The target was an SCP2 sterol-binding domain-containing protein from Bacillota. Its binding site was a mostly helical surface mixing hydrophobic and acidic side chains, and the binder was a nanobody. All structures and binding effects described here were computed, and none were measured.

Target sequence: MATAEELREALEDFVFRYREEPRLKVMNRDWDRVLHVAPTDLPEGHFTLRVKDGDVFLEDGAPENPDMVLRATSDLLTDLFFGDISPTEPYMKGDLRIEASEEDTMRLDVITLMIWGE

Starting nanobody: QVQLQESGGGLVQAGGSLRLSCAASGHISSNYLIGWFRQAPGKEREFVGAISLRVDTTSYADSVKDRFTISRDNAKNTVYLEMNNLKPEDTAVYYCAANRNGVFSIGLPEQYQYWGQGTQVTVSS

Modelled complex:
């Protein structure tokens, strides 16, 4: 089980990698969204990733009105946000649950591929 | 590059069974995700199910869950879609598709780069 601090470190690394890719700011300029990072096994490890004006911000705690929710164990979320595993198999197994529209889910795929893709 | 060819389509009575094959040529590795899609006349292409070749994990659309099974034969480089308890609503052209990069939007056709030509399945009432 990852700690809240370990999950925060993964999310901070993700924010850093996001900001290293200038195409993401342009692509997401009109895509303001709130993402709830929701560990199933770590009550104090809930976080918010806020996309605004093409940039991304990490906030402590669960958001009141998320556009998207990622639900998984703290270990799985930590590995995902460090880019150490693909989301595909956890999603297919039901270990990762994604509560989002199809359009928002496709946007998350594009972001993931731009940061860690070939 | 990957080339895909579906086979095994045909006409079947409601309640019957049919097995489709997706034969792959070229360099298929364990990193591929193989998806099955179908398209009925006048409708958009619909996700049926997928298999990750890395670990044999499968996922299915709710409409076919518990009736359809995806499996593979590594020796023949072939993925199968076994369809049981077929209904007239299952009538469609069935396609297999491949994605090498992995995505969690596995149900979206836009995420797949390689497509077969399709095989017709017709379920009579």
């Amino acid at each position: 089980m990852a700690t809240a601090e370990e999950l925060r470190e993964a999310l901070e690394d993700f924010v850093f990698r996001y900001r290293e890719e200038p195409r993401l700011k342009v692509m997401n300029r009109d895509w303001d969204r709130v993402l709830h990072v929701a560990p199933t096994d770590l009550p104090e490890g809930h976080f918010t990733l806020r996309v605004k004006d093409g940039d991304v911000f990490l906030e402590d705690g669960a958001p009141e009105n998320p556009d998207m929710v990622l639900r998984a164990t703290s270990d799985l979320l930590t590995d995902l946000f460090f880019g150490d595993i693909s989301p595909t198999e956890p999603y297919m197994k039901g270990d990762l649950r994604i509560e989002a529209s199809e359009e928002d889910t496709m946007r998350l795929d594009v972001i993931t591929l731009m940061i860690w893709g070939e | 590059q990957v080339q895909l060819q579906e086979s095994g389509g045909g006409l079947v009575q409601a309640g019957g069974s049919l097995r489709l094959s997706c034969a792959a040529s070229g360099h298929i590795s364990s990193n591929y995700l193989i998806g099955w899609f179908r398209q009925a006349p006048g409708k958009e292409r619909e996700f049926v199910g997928a298999i990750s070749l890395r670990v044999d994990t499968t996922s299915y659309a709710d409409s076919v869950k518990d009736r359809f099974t995806i499996s593979r034969d590594n020796a023949k480089n072939t993925v199968y879609l076994e369809m049981n308890n077929l209904k007239p609503e299952d009538t469609a052209v069935y396609y297999c598709a491949a994605n090498r990069n992995g995505v969690f939007s596995i149900g979206l056709p836009e995420q797949y780069q390689y497509w077969g030509q399709g095989t017709q399945v017709t379920v009579s009432s």

Residues are numbered sequentially along each chain, not by an antibody scheme. The site ran from Ser86 to Leu113 of the target. Each design made one swap in the parent, meaning the best nanobody up to that point.

In simulations of the complex, the S105I variant bound far less favorably than the parent and had no reliable pose. Ser105, in the binder's CDR3, had hydrogen-bonded to target Asp109 through both backbone and side chain. Isoleucine lacks a hydroxyl, so it probably left that carboxylate short of a partner.

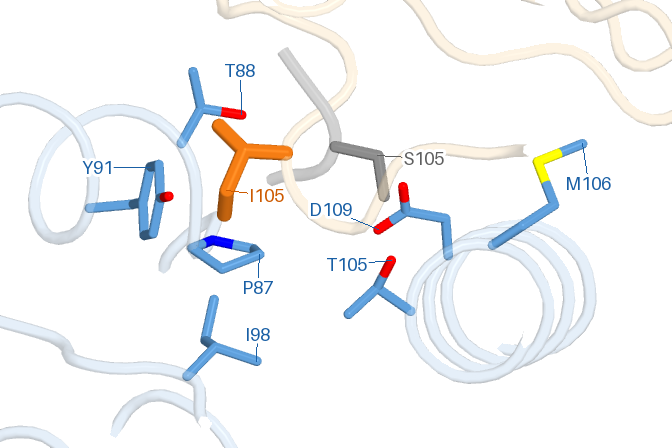
S105I near target Thr105, Met106 and Asp109, with the old side chain gray, the new one orange and target residues blue. Throughout, dashed lines are the polar contacts of just the one model drawn; only those that persist from model to model count as bonds in the text.

Under T57N, predicted binding was much worse, and the complex was uncertain. Thr57 in CDR2 had rested against target Met92 and Lys93. Asparagine trades threonine's compact, branched shape for a polar amide, which may have suited those long side chains poorly.

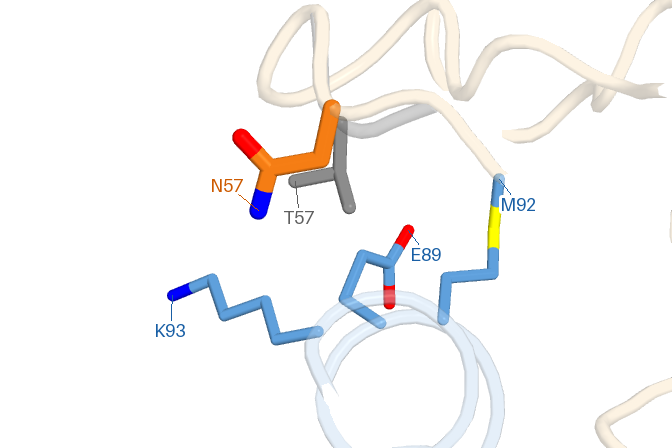
T57N overlaid on the parent's pose, beside target Glu89, Met92 and Lys93.

The I51D form was predicted to grip the target far less tightly, with no dependable placement. Ile51 in CDR2 had only grazed target Met92, so lost contact explains little. This residue usually points into a nanobody's core, where a charge could have unsettled the loop.

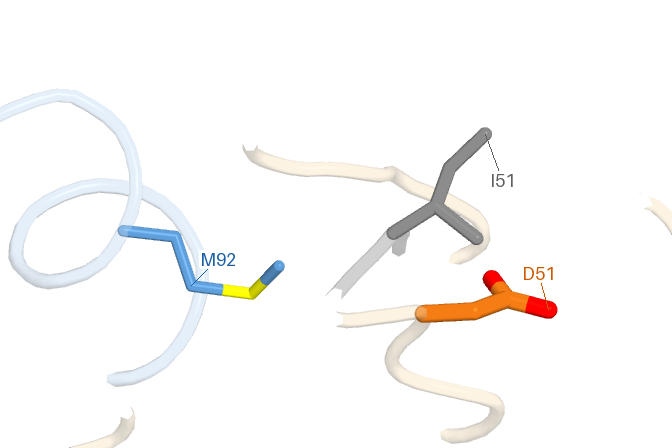
I51D beside target Met92.

A50F brought a steep drop in predicted affinity and left the pose unresolved. Ala50 in CDR2 had sat just within reach of target Met92. A phenyl ring can suit methionine, but here there may have been no room for one.

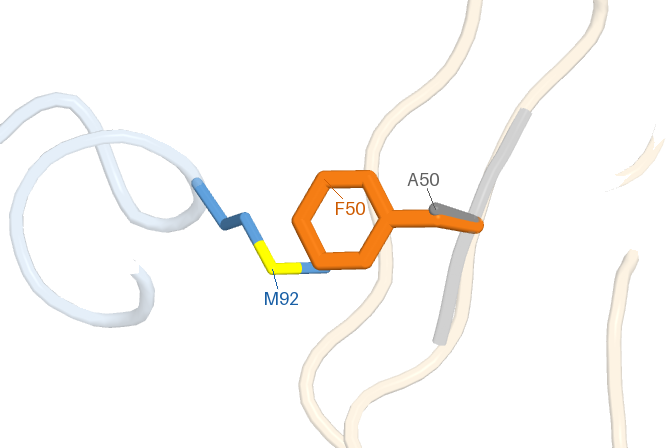
A50F overlaid on the parent's pose, near target Met92.

Compared with the parent, L33D was much weaker in the prediction, and no convincing complex emerged. Leu33 in CDR1 had packed against target Thr88 and Met92. Aspartate would replace that hydrophobic contact with a negative charge close to target Glu89, both plausible penalties.

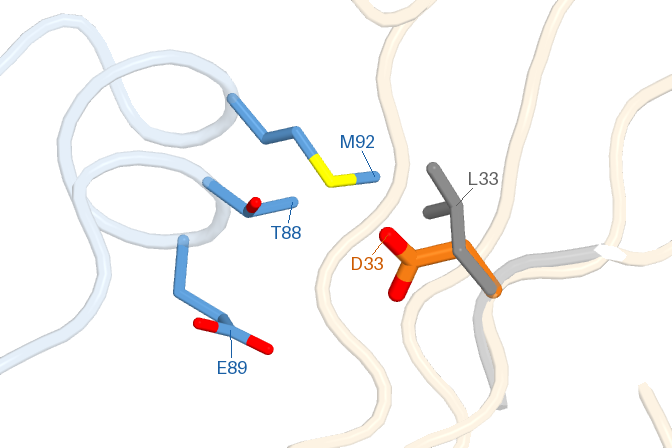
L33D overlaid on the parent's pose, with target Thr88, Glu89 and Met92.

The simulated L108R variant bound much less favorably than the parent and found no settled position. The binder's Leu108, in CDR3, had lain against target Glu102 and Met106. Although arginine might pair with the glutamate, the result suggested that leucine's nonpolar packing mattered more.

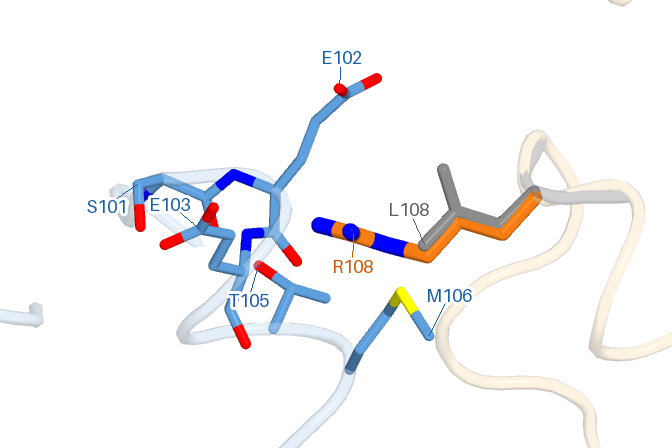
L108R overlaid on the parent's pose, near target Glu102, Glu103 and Met106.

With R54P, computed binding was far worse, and the pose could not be trusted. Arg54 in CDR2 had packed against target Glu89 and formed a salt bridge with it. Proline removes the charge and constrains the backbone, and either could have been responsible.

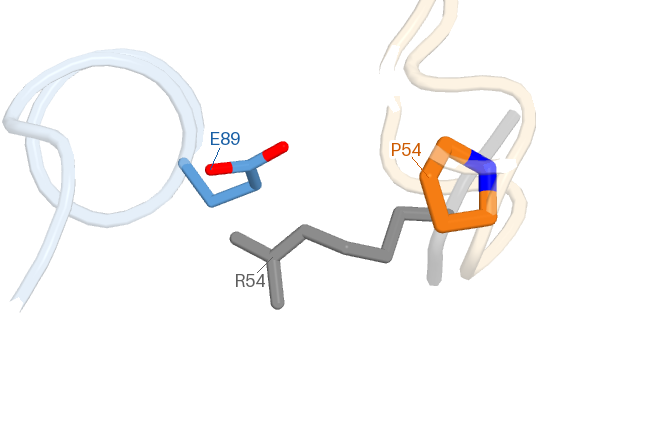
R54P overlaid on the parent's pose, opposite target Glu89.

The I106Y form was predicted to hold the target more tightly. Tyr106 in CDR3 touched target Tyr91 and Met92, just as isoleucine had, but its broad ring probably covered these aromatic and sulfur-bearing partners better. The binder's Thr57 also shifted its contact from target Met92 to Glu89. This design became the parent.

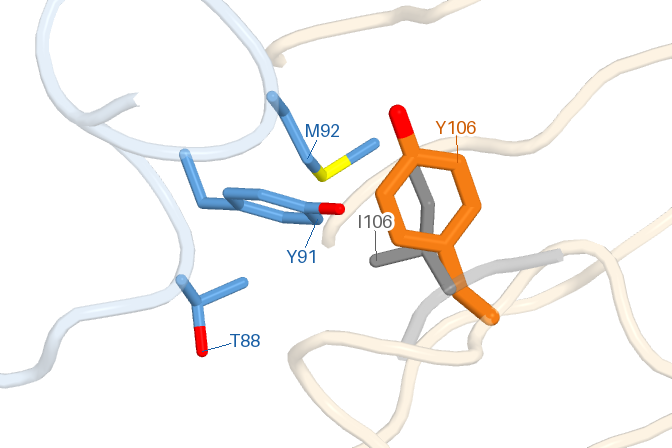
I106Y with target Thr88, Tyr91 and Met92.

For F104G, predicted affinity fell sharply, and the binding mode was unclear. Phe104 in CDR3 had nestled among target Pro87, Tyr91, Ile98, Leu108 and Asp109, with backbone hydrogen bonds to Tyr91 and Asp109. Glycine would leave this largely hydrophobic pocket empty and likely loosen the loop.

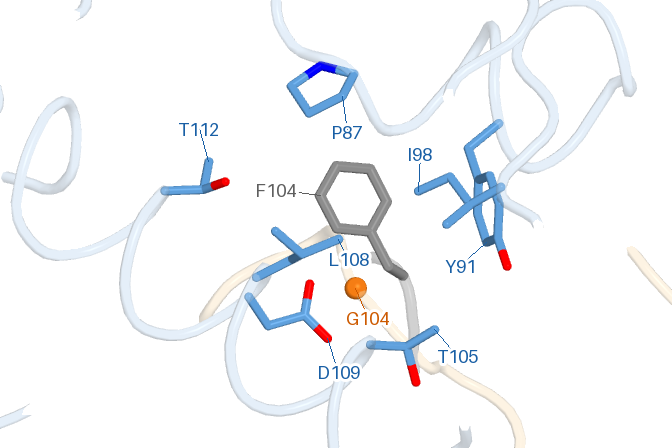
F104G overlaid on the parent's pose, among target Pro87, Tyr91, Ile98 and Leu108.

Against the parent, T57Y was computed to be far weaker and gave no credible pose. The binder's Thr57 had been touching target Glu89 and Lys93. Since both an amide and a large ring fared badly here, the position seemed to need threonine's small, branched shape.

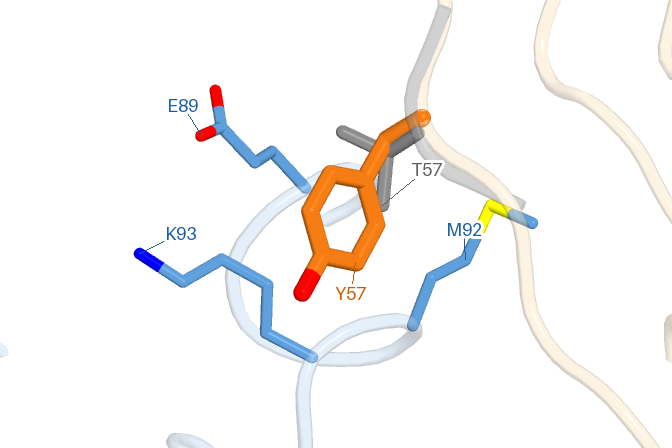
T57Y beside target Glu89, Met92 and Lys93.

In the modelled complex, F104N bound far less favorably than the parent, with doubtful geometry. Asparagine offered a small polar group where the binder's phenyl ring had met target Tyr91, Ile98 and Leu108. Burying an amide among such neighbors would probably cost hydration while returning little packing.

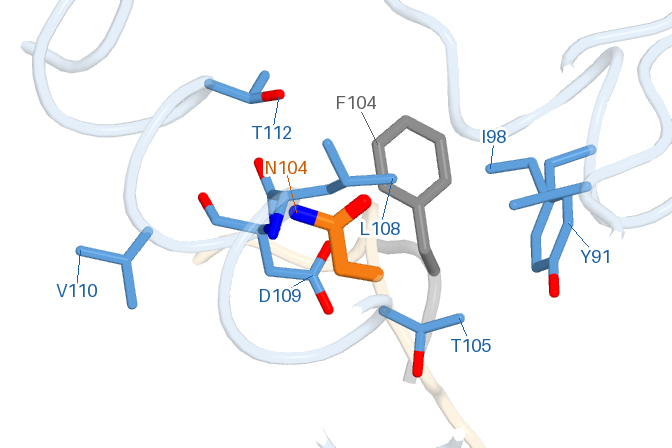
F104N overlaid on the parent's pose, among target Tyr91, Ile98, Leu108 and Asp109.

Under S105K, predicted binding worsened greatly, and no reliable complex formed. Lysine might seem a natural partner for target Asp109, but the binder's serine had hydrogen-bonded to it at close range. A long, flexible chain likely could not reproduce that geometry.

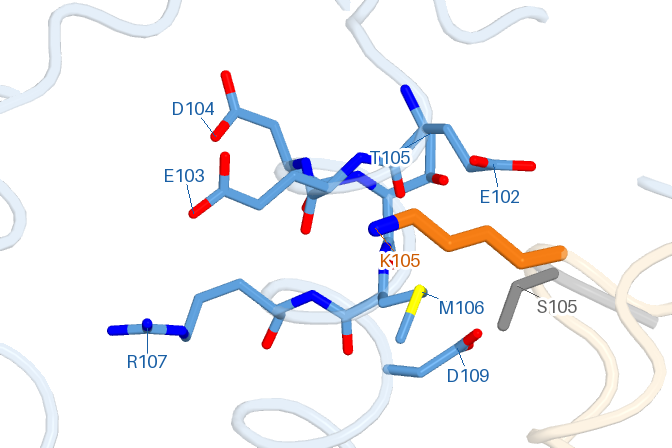
S105K overlaid on the parent's pose, near target Glu102, Met106 and Asp109.

The V103I form gripped the target more tightly in the prediction. Val103 in CDR3 had touched target Pro87 and Thr88. Isoleucine kept both and also reached Thr112 and Leu113, suggesting that its extra carbon filled spare space along the helix. The binder's Gln111 gained a hydrogen bond to target Asp109 as well. This design, carrying I106Y and V103I, became the parent.

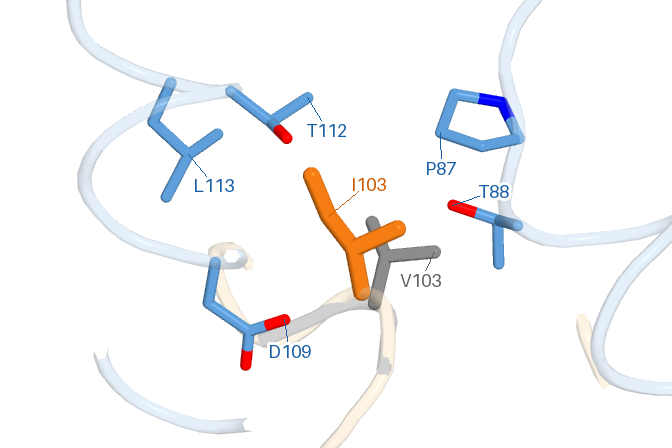
V103I with target Pro87, Thr88, Thr112 and Leu113.

S105T raised predicted affinity. Like serine, the binder's threonine touched target Met106 and hydrogen-bonded to Asp109 through its side chain. It lost the backbone bond but added packing against target Thr105 and Asp109. Elsewhere, binder Phe104 gained contact with target Thr105, while Ile103 left target Pro87 and Gln111 lost its bond to Asp109. Keeping the hydroxyl while adding a methyl probably explained the gain, and the swap was carried forward.

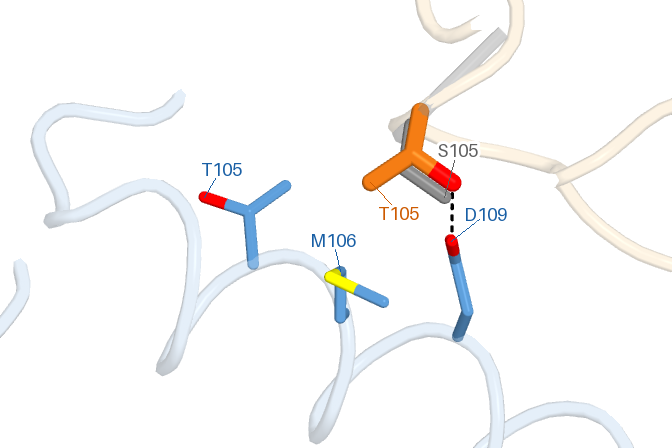
S105T with target Thr105, Met106 and Asp109.

Relative to this parent, V55S was predicted to be much weaker. Val55 in CDR2 had leaned on target Glu89, which serine scarcely reached. CDR3 shifted too: Asn101 left target Leu113 and hydrogen-bonded to Thr88 and Glu89, while Ile103 lost its Thr88 contact and backbone bond to Asp109. The new polar contacts apparently did not make up for these losses.

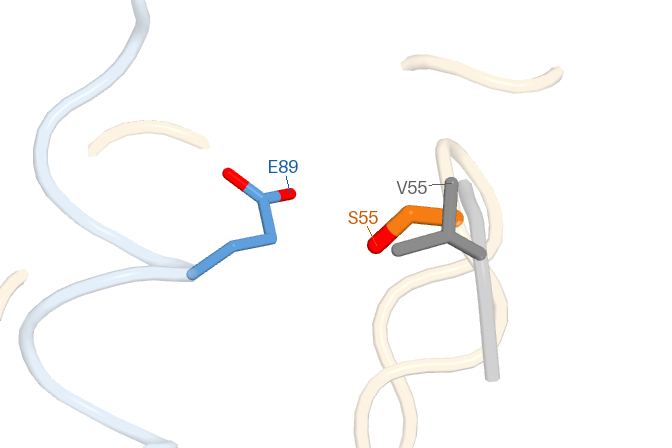
V55S beside target Glu89.

In simulation, T105K bound far less favorably than the parent and lacked a trustworthy pose. The binder's threonine had hydrogen-bonded to target Asp109 while fitting against Thr105 and Met106. As before, opposite charge seemed no substitute for a short side chain with a hydroxyl.

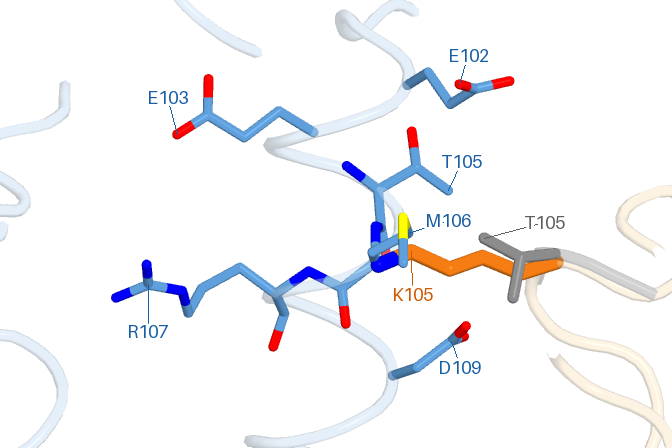
T105K overlaid on the parent's pose, near target Thr105, Met106 and Asp109.

With F104V, computed binding was much worse, and placement was again uncertain. Valine is hydrophobic but probably too short to span the pocket from target Pro87 and Tyr91 to Ile98 and Leu108. Together with glycine and asparagine, it suggested that the binder needed the ring's bulk as well as its nonpolar character.

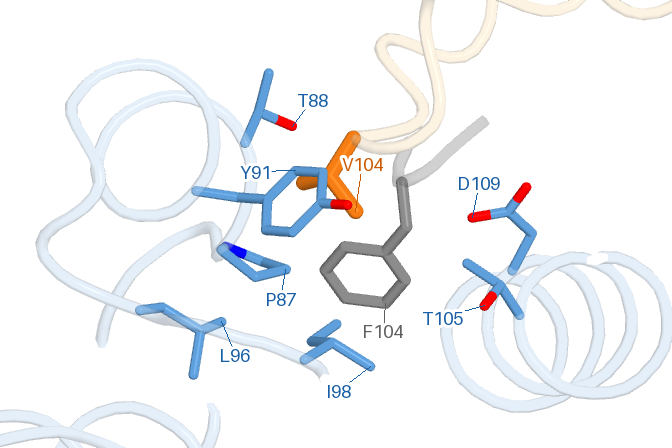
F104V overlaid on the parent's pose, among target Pro87, Tyr91, Leu96 and Ile98.

The best design overall combined V103I, S105T and I106Y, all in CDR3. It was predicted to bind far better than the starting nanobody, with a confidently modelled interface.

Final nanobody: QVQLQESGGGLVQAGGSLRLSCAASGHISSNYLIGWFRQAPGKEREFVGAISLRVDTTSYADSVKDRFTISRDNAKNTVYLEMNNLKPEDTAVYYCAANRNGIFTYGLPEQYQYWGQGTQVTVSS

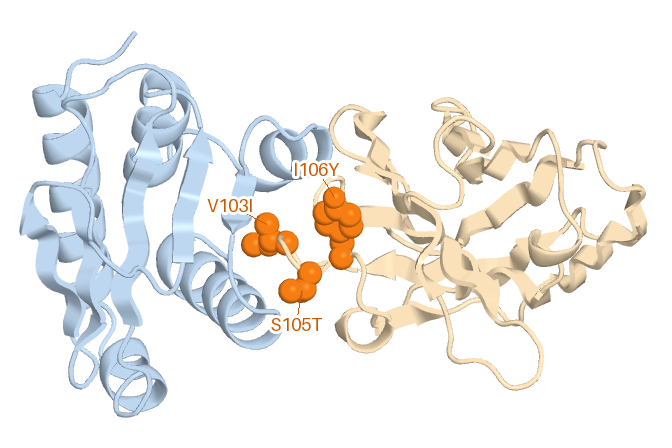
The final complex, with the target pale blue, the binder pale orange and the changed side chains as orange spheres.

The predictions favored a binder whose CDR3 fitted the target closely through four neighboring positions. Position 103 preferred isoleucine, reaching target Thr112 and Leu113, and 104 needed its phenyl ring in the pocket lined by target Pro87, Tyr91, Ile98 and Leu108. Position 105 called for a small hydroxyl-bearing residue facing target Asp109, with threonine ahead of serine. Position 106 favored tyrosine against target Tyr91 and Met92.

Around that core, the models favored keeping the binder's leucines at 33 and 108, Arg54 and Val55 against target Glu89, and compact residues at 50 and 57. They argued against shrinking Phe104, removing the hydroxyl at 105, or putting charges at hydrophobic positions such as 33, 51 and 108. Despite the site's acidic residues, none of the added positive charges helped, and every predicted gain came from a somewhat larger side chain that preserved the existing chemistry of the contact.